Biochemist: The target is U6 snRNA-associated Sm-like protein LSm8: MSQLQSYVGKKILAVTNDGRILVGILCGLDQTTNIIMQNCQERIFSEDEGVEVVDLGLYLIRGDNIAIIGLLDEKEDAELDLENIQAAPLLALKH

The starting nanobody, numbered sequentially like the target, is: QVQLVESGGGLVQAGGSLRLSCAASGRTSDVFGMGWFRQAQGKEREFVATIIRIGDLTYYTNSVKGRFTISRDDATNTVYLQMNSLKPEDTAIYYCAALDFTPDTPITQPHEDDYWGQGTQVTVSS

Co-folded model of the target and the binder:
């Protein structure tokens, strides 16, 4: 509980139970780990094209839908060439 | 469920002020925030401001920052929108919304599963 609170104000990456990848600034959380992200973007992977980035803005993620959450290394992330990354989405059954 | 009653709309000259109120009743513990949207004639309903319990956050659309202030009175389950320095472009029906813990969603988009009031007209004359 206290470790996730320390992420408030920092850029995070969250993976949902259905495999969505969401990146943004953690703005708040509650006791059941519902979170609010600011400047949230979804990164959509496909085998055929580079990563599509969809801006979601201010976004709620329910705590029961969070599979993975962690700090995003901004230096390494800035070095990614998302337009040229081609990979299967998590749980490739969805495509 | 949640019932919302808006009040405080009216006619005001440009540069004037209005204060909108939204009183919520029912199962208000089931919502994570409340907000205001508006719809000008012939336009889509658009986000104005929200106040969110998670993280004690307020958030505004760019065109109203510095002029509008959203606040909450937990004792009365009432949310207020103080609108200052009003412009003719602010003319719209203002709708109060209660934001439910439905699927993960952008907070600034209208959603069919949110709870809505009937709206209150704000008209700003030049």
């Amino acid at each position: 509980m206290s470790q996730l609170q320390s992420y408030v104000g920092k850029k995070i990456l969250a993976v949902t139970n259905d495999g969505r990848i969401l990146v943004g600034i953690l703005c708040g959380l509650d006791q059941t780990t519902n979170i609010i992200m600011q400047n949230c973007q979804e990164r959509i992977f496909s085998e055929d094209e580079g990563v599509e980035v969809v801006d979601l803005g201010l976004y709620l993620i329910r705590g029961d839908n969070i599979a993975i959450i962690g700090l995003l290394d901004e230096k390494e992330d800035a070095e990614l060439d998302l337009e040229n990354i081609q990979a299967a989405p998590l749980l490739a059954l969805k495509h | 469920q949640v019932q919302l009653v808006e009040s405080g709309g009216g006619l005001v000259q440009a540069g004037g002020s209005l204060r909108l109120s939204c009183a919520a009743s029912g199962r208000t513990s089931d919502v994570f925030g409340m907000g205001w949207f508006r719809q000008a004639q012939g336009k889509e309903r658009e986000f104005v401001a929200t106040i969110i319990r998670i993280g004690d956050l307020t958030y505004y659309t760019n065109s109203v920052k510095g002029r509008f202030t959203i606040s909450r009175d937990d004792a009365t389950n009432t949310v207020y929108l103080q609108m200052n320095s009003l412009k003719p472009e602010d003319t719209a029906i203002y709708y109060c919304a209660a934001l439910d813990f439905t699927p993960d969603t952008p907070i600034t988009q209208p959603h069919e599963d949110d709870y809505w009031g009937q709206g209150t007209q704000v008209t700003v004359s030049s």

Structural biologist: All structures and binding outcomes here are computed, and none has experimental support.

Biochemist: What does p.Leu57Tyr/p.Tyr59Phe do in CDR2?

Structural biologist: Predicted binding is greatly reduced. Originally, binder Leu57 rests against target Cys27 and Ile36, and binder Tyr59 against target Leu58. The variant has no reliable placement, so its contacts cannot explain why.

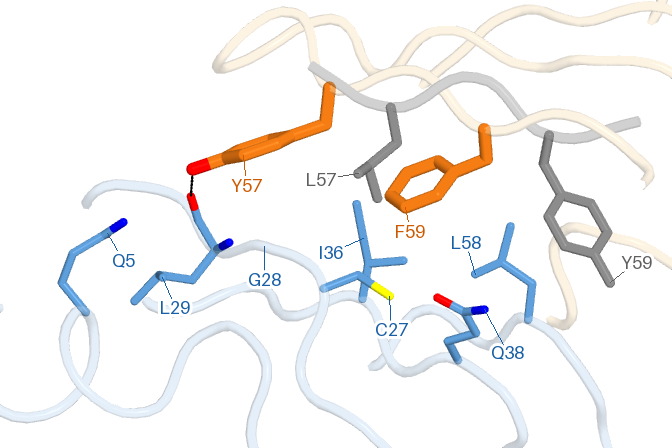
p.Leu57Tyr/p.Tyr59Phe near target Cys27, Ile36 and Leu58, with old side chains gray, new ones orange and target residues blue. Each close-up shows one of several predicted models, with close polar atoms joined by dashes; a bond that most other predictions lack is treated as absent in the text.

Biochemist: And p.Ile107Leu/p.Gln109Lys, in CDR3?

Structural biologist: Predicted binding is essentially unchanged, so the incumbent stays. Leucine keeps isoleucine's backbone hydrogen bond to target Leu58 and its contacts with target Tyr59 and Leu60, but loses Ile36. Neither residue at 109 engages the target steadily.

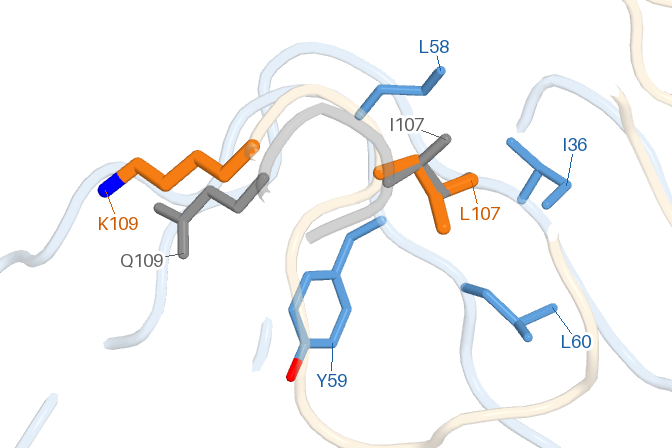
p.Ile107Leu/p.Gln109Lys with target Ile36, Leu58, Tyr59 and Leu60.

Biochemist: What about p.Thr105Val/p.Gln109Lys, in the same loop?

Structural biologist: Again, predicted binding is about unchanged, and neither mutation is kept. Valine, like the similarly shaped threonine, only grazes target Tyr59, and Lys109 finds no lasting partner.

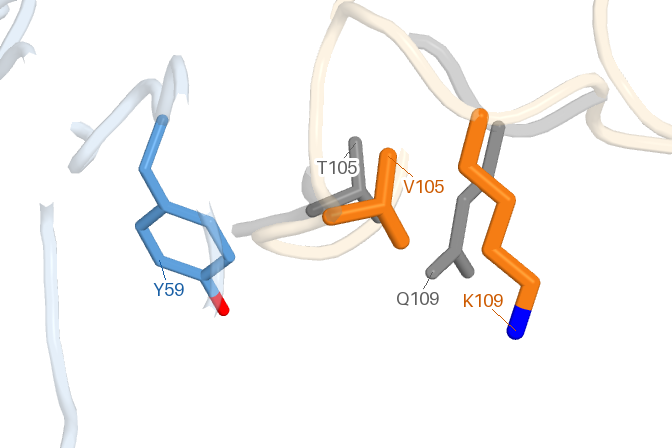
p.Thr105Val/p.Gln109Lys beside target Tyr59.

Biochemist: Suppose CDR1 changes too, with p.Phe32Met/p.Thr105Val?

Structural biologist: That leaves predicted binding sharply reduced. Binder Phe32 lies against target Leu60, which flexible methionine merely brushes. Since Val105 was tolerated in the previous step, losing the ring is the likelier cause.

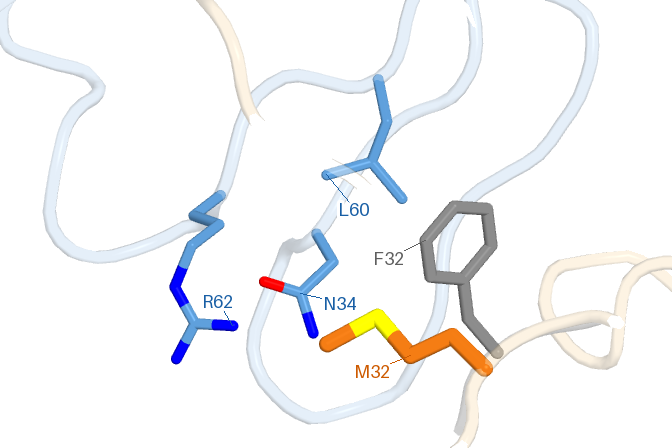
p.Phe32Met with target Asn34, Leu60 and Arg62.

Biochemist: How does p.Ile52Leu/p.Phe101Leu fare, spanning CDR2 and CDR3?

Structural biologist: Predicted binding is heavily reduced. Binder residue 52 still meets target Ile36. Leu101 retains target Leu60, but loses phenylalanine's Asn34 contact and backbone hydrogen bond to Arg62. Either mutation could be responsible.

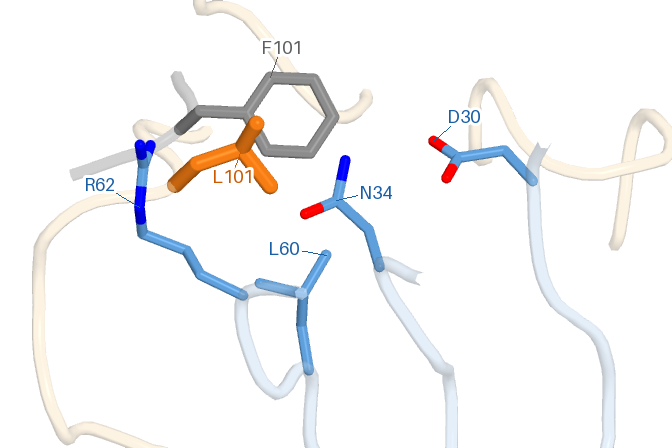
p.Phe101Leu among target Asp30, Asn34, Leu60 and Arg62.

Biochemist: And p.Ile52Val/p.Ile54His, within CDR2?

Structural biologist: Predicted binding is plainly reduced. Both isoleucines contact target Ile36, and both replacements let go of it. The binder shifts, with His54 making backbone hydrogen bonds to target Thr32 and Asn34. These apparently cannot replace the hydrophobic packing.

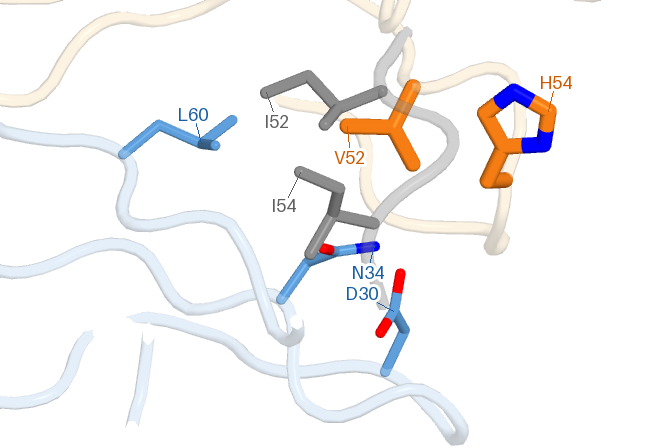
p.Ile52Val/p.Ile54His near target Asp30, Asn34 and Leu60, with the old binder superimposed on the new pose.

Biochemist: What happens with p.Gly55Ser/p.Thr105Asn?

Structural biologist: The pair gives greatly reduced predicted binding. Binder Gly55, in CDR2, skims target Cys27 through Leu29, and Thr105 is also peripheral. The variant cannot be placed dependably, and those light contacts don't explain it.

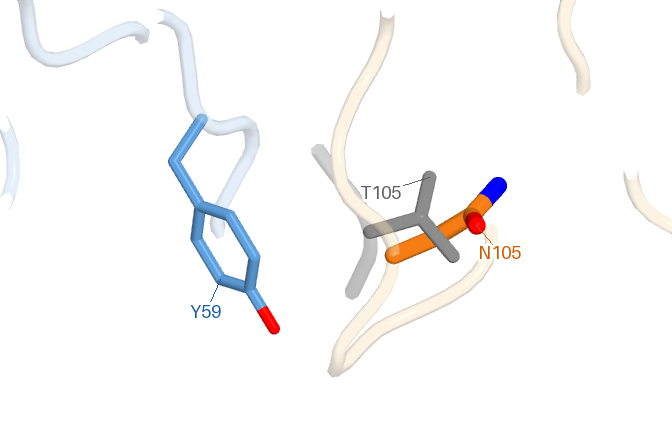
p.Thr105Asn beside target Tyr59.

Biochemist: And p.Gly55Gln/p.Leu57Ile?

Structural biologist: Predicted binding is clearly reduced. Gln55 adds contact with target Gly28 and a hydrogen bond to the Leu29 backbone, while Ile57 preserves leucine's partners. The contacts offer no explanation, though the loop may need glycine's backbone freedom.

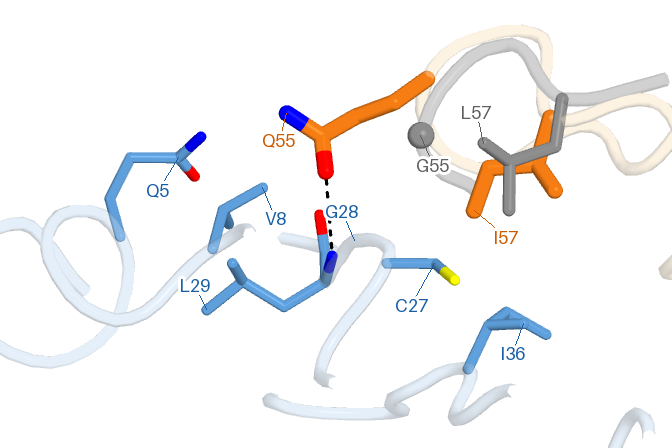
p.Gly55Gln/p.Leu57Ile facing target Cys27, Gly28, Leu29 and Ile36.

Biochemist: Where does p.Tyr59Gln/p.Thr105Trp lead?

Structural biologist: To much reduced predicted binding, without a trustworthy arrangement. Glutamine removes the binder ring lying against target Leu58, while tryptophan adds bulk near target Tyr59. Their effects cannot be separated.

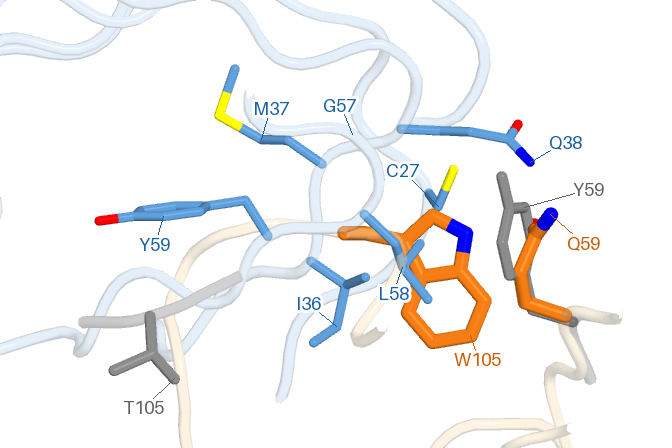
p.Tyr59Gln/p.Thr105Trp overlaid on the earlier pose, near target Ile36, Leu58 and Tyr59.

Biochemist: What of p.Ile52Thr/p.Asp104Gln?

Structural biologist: Predicted binding is severely reduced, and the placement is uncertain. Threonine brings a polar group to where Ile52 meets hydrophobic target Ile36. Glutamine lengthens CDR3's Asp104, which hydrogen-bonds with target Tyr59, Arg62 and Asn65. Either might disturb the fit.

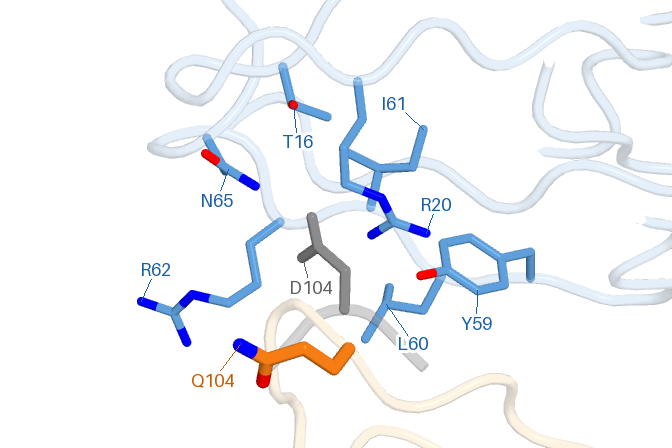
p.Asp104Gln overlaid on the earlier pose, near target Tyr59, Arg62 and Asn65.

Biochemist: How about p.Leu57Tyr/p.Thr105Leu?

Structural biologist: Here predicted binding is greatly reduced. Tyr57 keeps target Cys27 and Ile36, reaches Leu58 and hydrogen-bonds to Gln38, while Leu105 stays marginal. Binder Ile107 loses target Tyr59, but the contacts hardly account for such a drop.

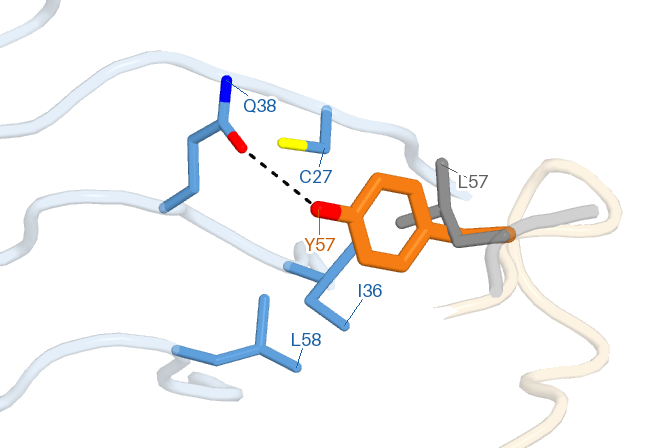
p.Leu57Tyr with target Cys27, Ile36, Gln38 and Leu58.

Biochemist: And p.Asp104Gly/p.Ile107Leu?

Structural biologist: Predicted binding is distinctly reduced. Gly104 retains only aspartate's backbone hydrogen bond to target Tyr59, and Leu107 loses target Ile36 and Tyr59. Leucine was tolerated earlier, so the combined losses may be what matters.

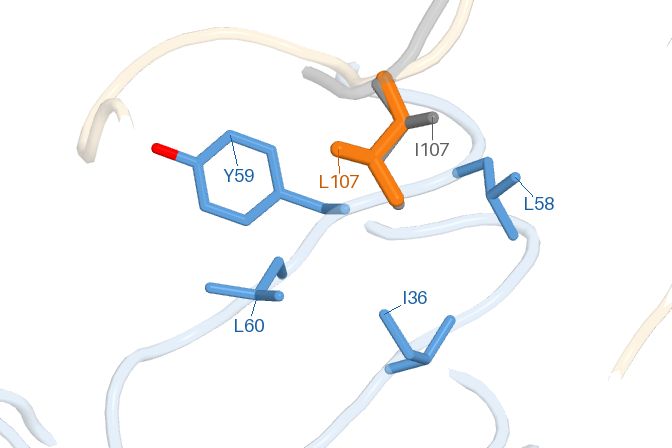
p.Ile107Leu with target Ile36, Leu58, Tyr59 and Leu60.

Biochemist: What does p.Tyr59Leu/p.Asp104Tyr give?

Structural biologist: Strongly reduced predicted binding, with no credible docking. The binder loses its ring beside target Leu58, and a bulky ring replaces the small, hydrogen-bonding Asp104. Either is a plausible cause.

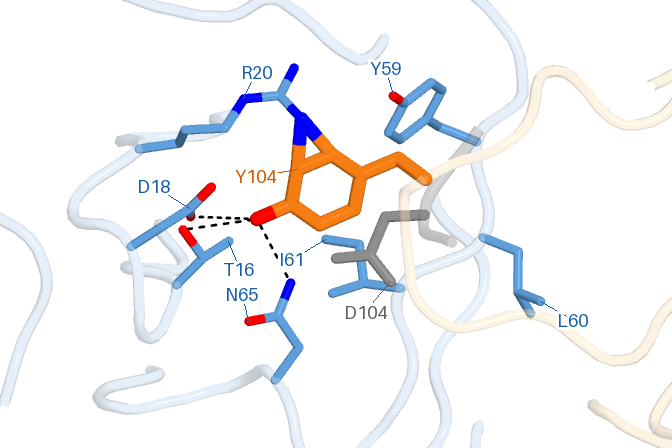
p.Asp104Tyr near target Arg20, Tyr59, Ile61 and Asn65.

Biochemist: And p.Phe101Leu/p.Thr102Arg, neighbors in CDR3?

Structural biologist: Predicted binding is clearly improved, making this the incumbent. Leu101 keeps target Leu60 and the backbone hydrogen bond to Arg62, and trades Asn34 contact for Arg62. Arg102, like threonine, only skims the target, but binder Pro103 gains a backbone pairing with Arg62, so the loop seems to settle differently. Leu101 fared badly alongside Leu52, so context evidently matters.

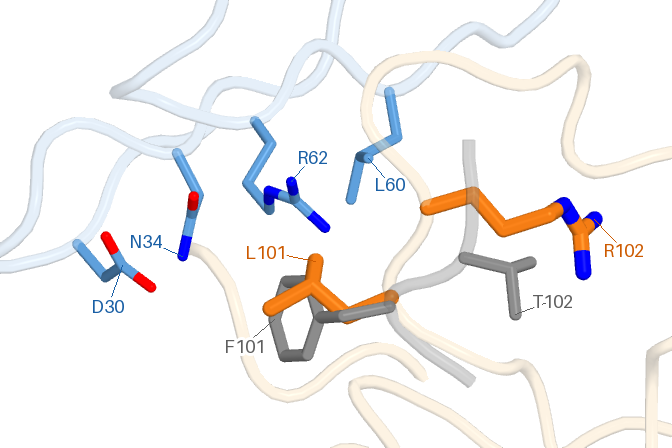
p.Phe101Leu/p.Thr102Arg with target Asn34, Leu60 and Arg62.

Biochemist: On that background, what does p.Leu57Gly/p.Pro106Gly do?

Structural biologist: Predicted binding is plainly reduced. Gly57 gives up target Cys27 and Ile36, and Gly106 loses most of proline's contact with target Tyr59. Stripping away both hydrophobic side chains probably explains it.

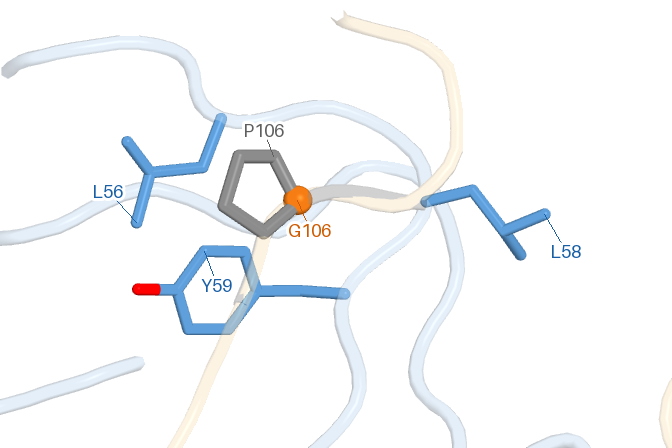
p.Pro106Gly near target Leu56, Leu58 and Tyr59.

Biochemist: What about p.Gly33Ala/p.Thr105Val?

Structural biologist: Both carry forward, as predicted binding is clearly improved. CDR1 residue 33 has no stable target contact either way. In the incumbent, Thr105 already lies against target Leu60 and pairs with its backbone; valine does likewise, perhaps suiting that nonpolar neighbor better. Binder Gln109 gains a hydrogen bond to the target Leu56 backbone. Neither mutation can take sole credit.

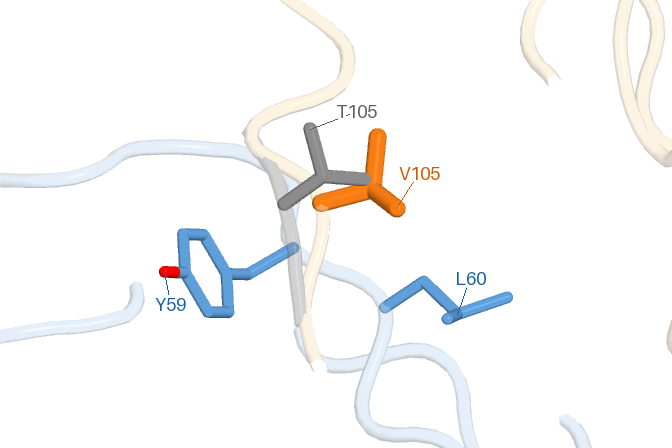
p.Thr105Val beside target Tyr59 and Leu60.

Biochemist: And p.Tyr59Gly/p.Val105Leu?

Structural biologist: Predicted binding is drastically reduced, leaving the complex ill-defined. Glycine removes the binder's ring from target Gln38 and Leu58, while leucine may fit less well than valine against target Leu60.

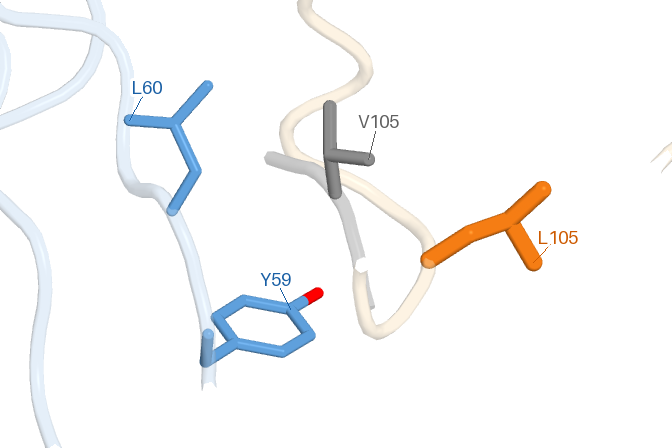
p.Val105Leu beside target Tyr59 and Leu60.

Biochemist: What comes of p.Asp104Gly/p.Pro106Ile?

Structural biologist: Predicted binding is clearly improved, and both are kept. Glycine gives up Asp104's current salt bridge to target Arg20 and hydrogen bond to target Tyr59. Ile106 keeps proline's contact with that tyrosine and adds target Leu56. Extra hydrophobic contact may outweigh the polar losses, although Gly104's earlier setback with Leu107 suggests it needs the right neighbors.

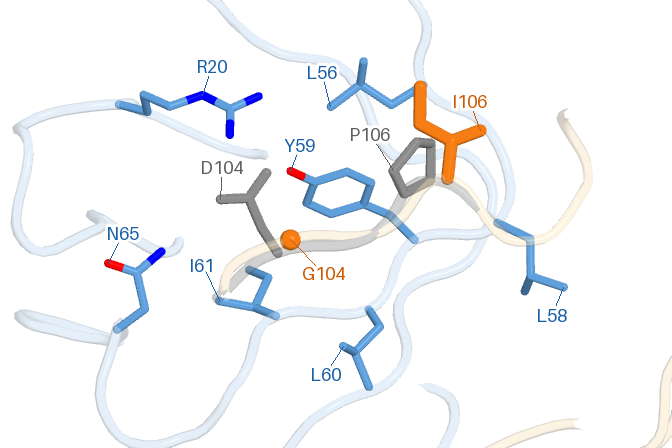
p.Asp104Gly/p.Pro106Ile with target Arg20, Leu56 and Tyr59.

Biochemist: Which design is best overall?

Structural biologist: This last incumbent, with a confidently modelled interface and predicted binding greatly improved over the start. It carries p.Gly33Ala/p.Phe101Leu/p.Thr102Arg/p.Asp104Gly/p.Thr105Val/p.Pro106Ile: QVQLVESGGGLVQAGGSLRLSCAASGRTSDVFAMGWFRQAQGKEREFVATIIRIGDLTYYTNSVKGRFTISRDDATNTVYLQMNSLKPEDTAIYYCAALDLRPGVIITQPHEDDYWGQGTQVTVSS

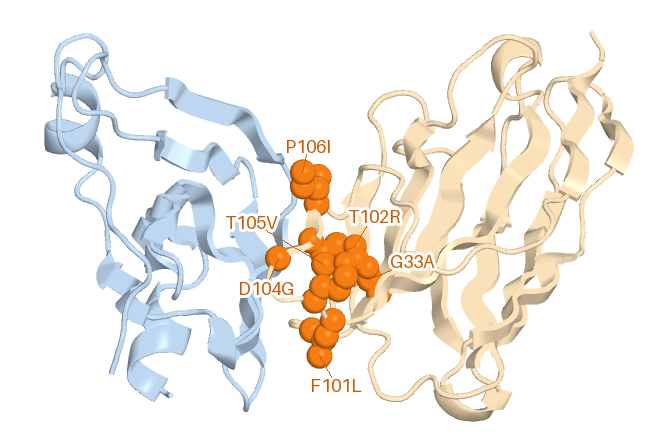
The final complex, with the target pale blue, the binder pale orange and side chains differing from the start as orange spheres.

Biochemist: So what does this target want from a binder?

Structural biologist: The predictions favor hydrophobic cover over its strand residues Cys27, Ile36 and Leu60 and adjoining loop residue Leu58. On the binder, that means aromatic Phe32 against Leu60, aliphatic Ile52, Ile54 and Leu57 around Ile36, and Tyr59 against Leu58.

In CDR3, they favor backbone hydrogen bonds from Pro103, Val105 and Ile107 to target Arg62, Leu60 and Leu58, respectively. Aliphatic side chains complete the fit, with Leu101 against target Leu60 and Arg62, and Ile106 against target Leu56 and Tyr59.

They argue against replacing binder Phe32, Ile52, Gly55 or Tyr59, putting tyrosine or glycine at 57, or enlarging 104 or 105. Because mutations always came in pairs, these cautions are inferences, and extra hydrogen bonds alone do not ensure better predicted binding.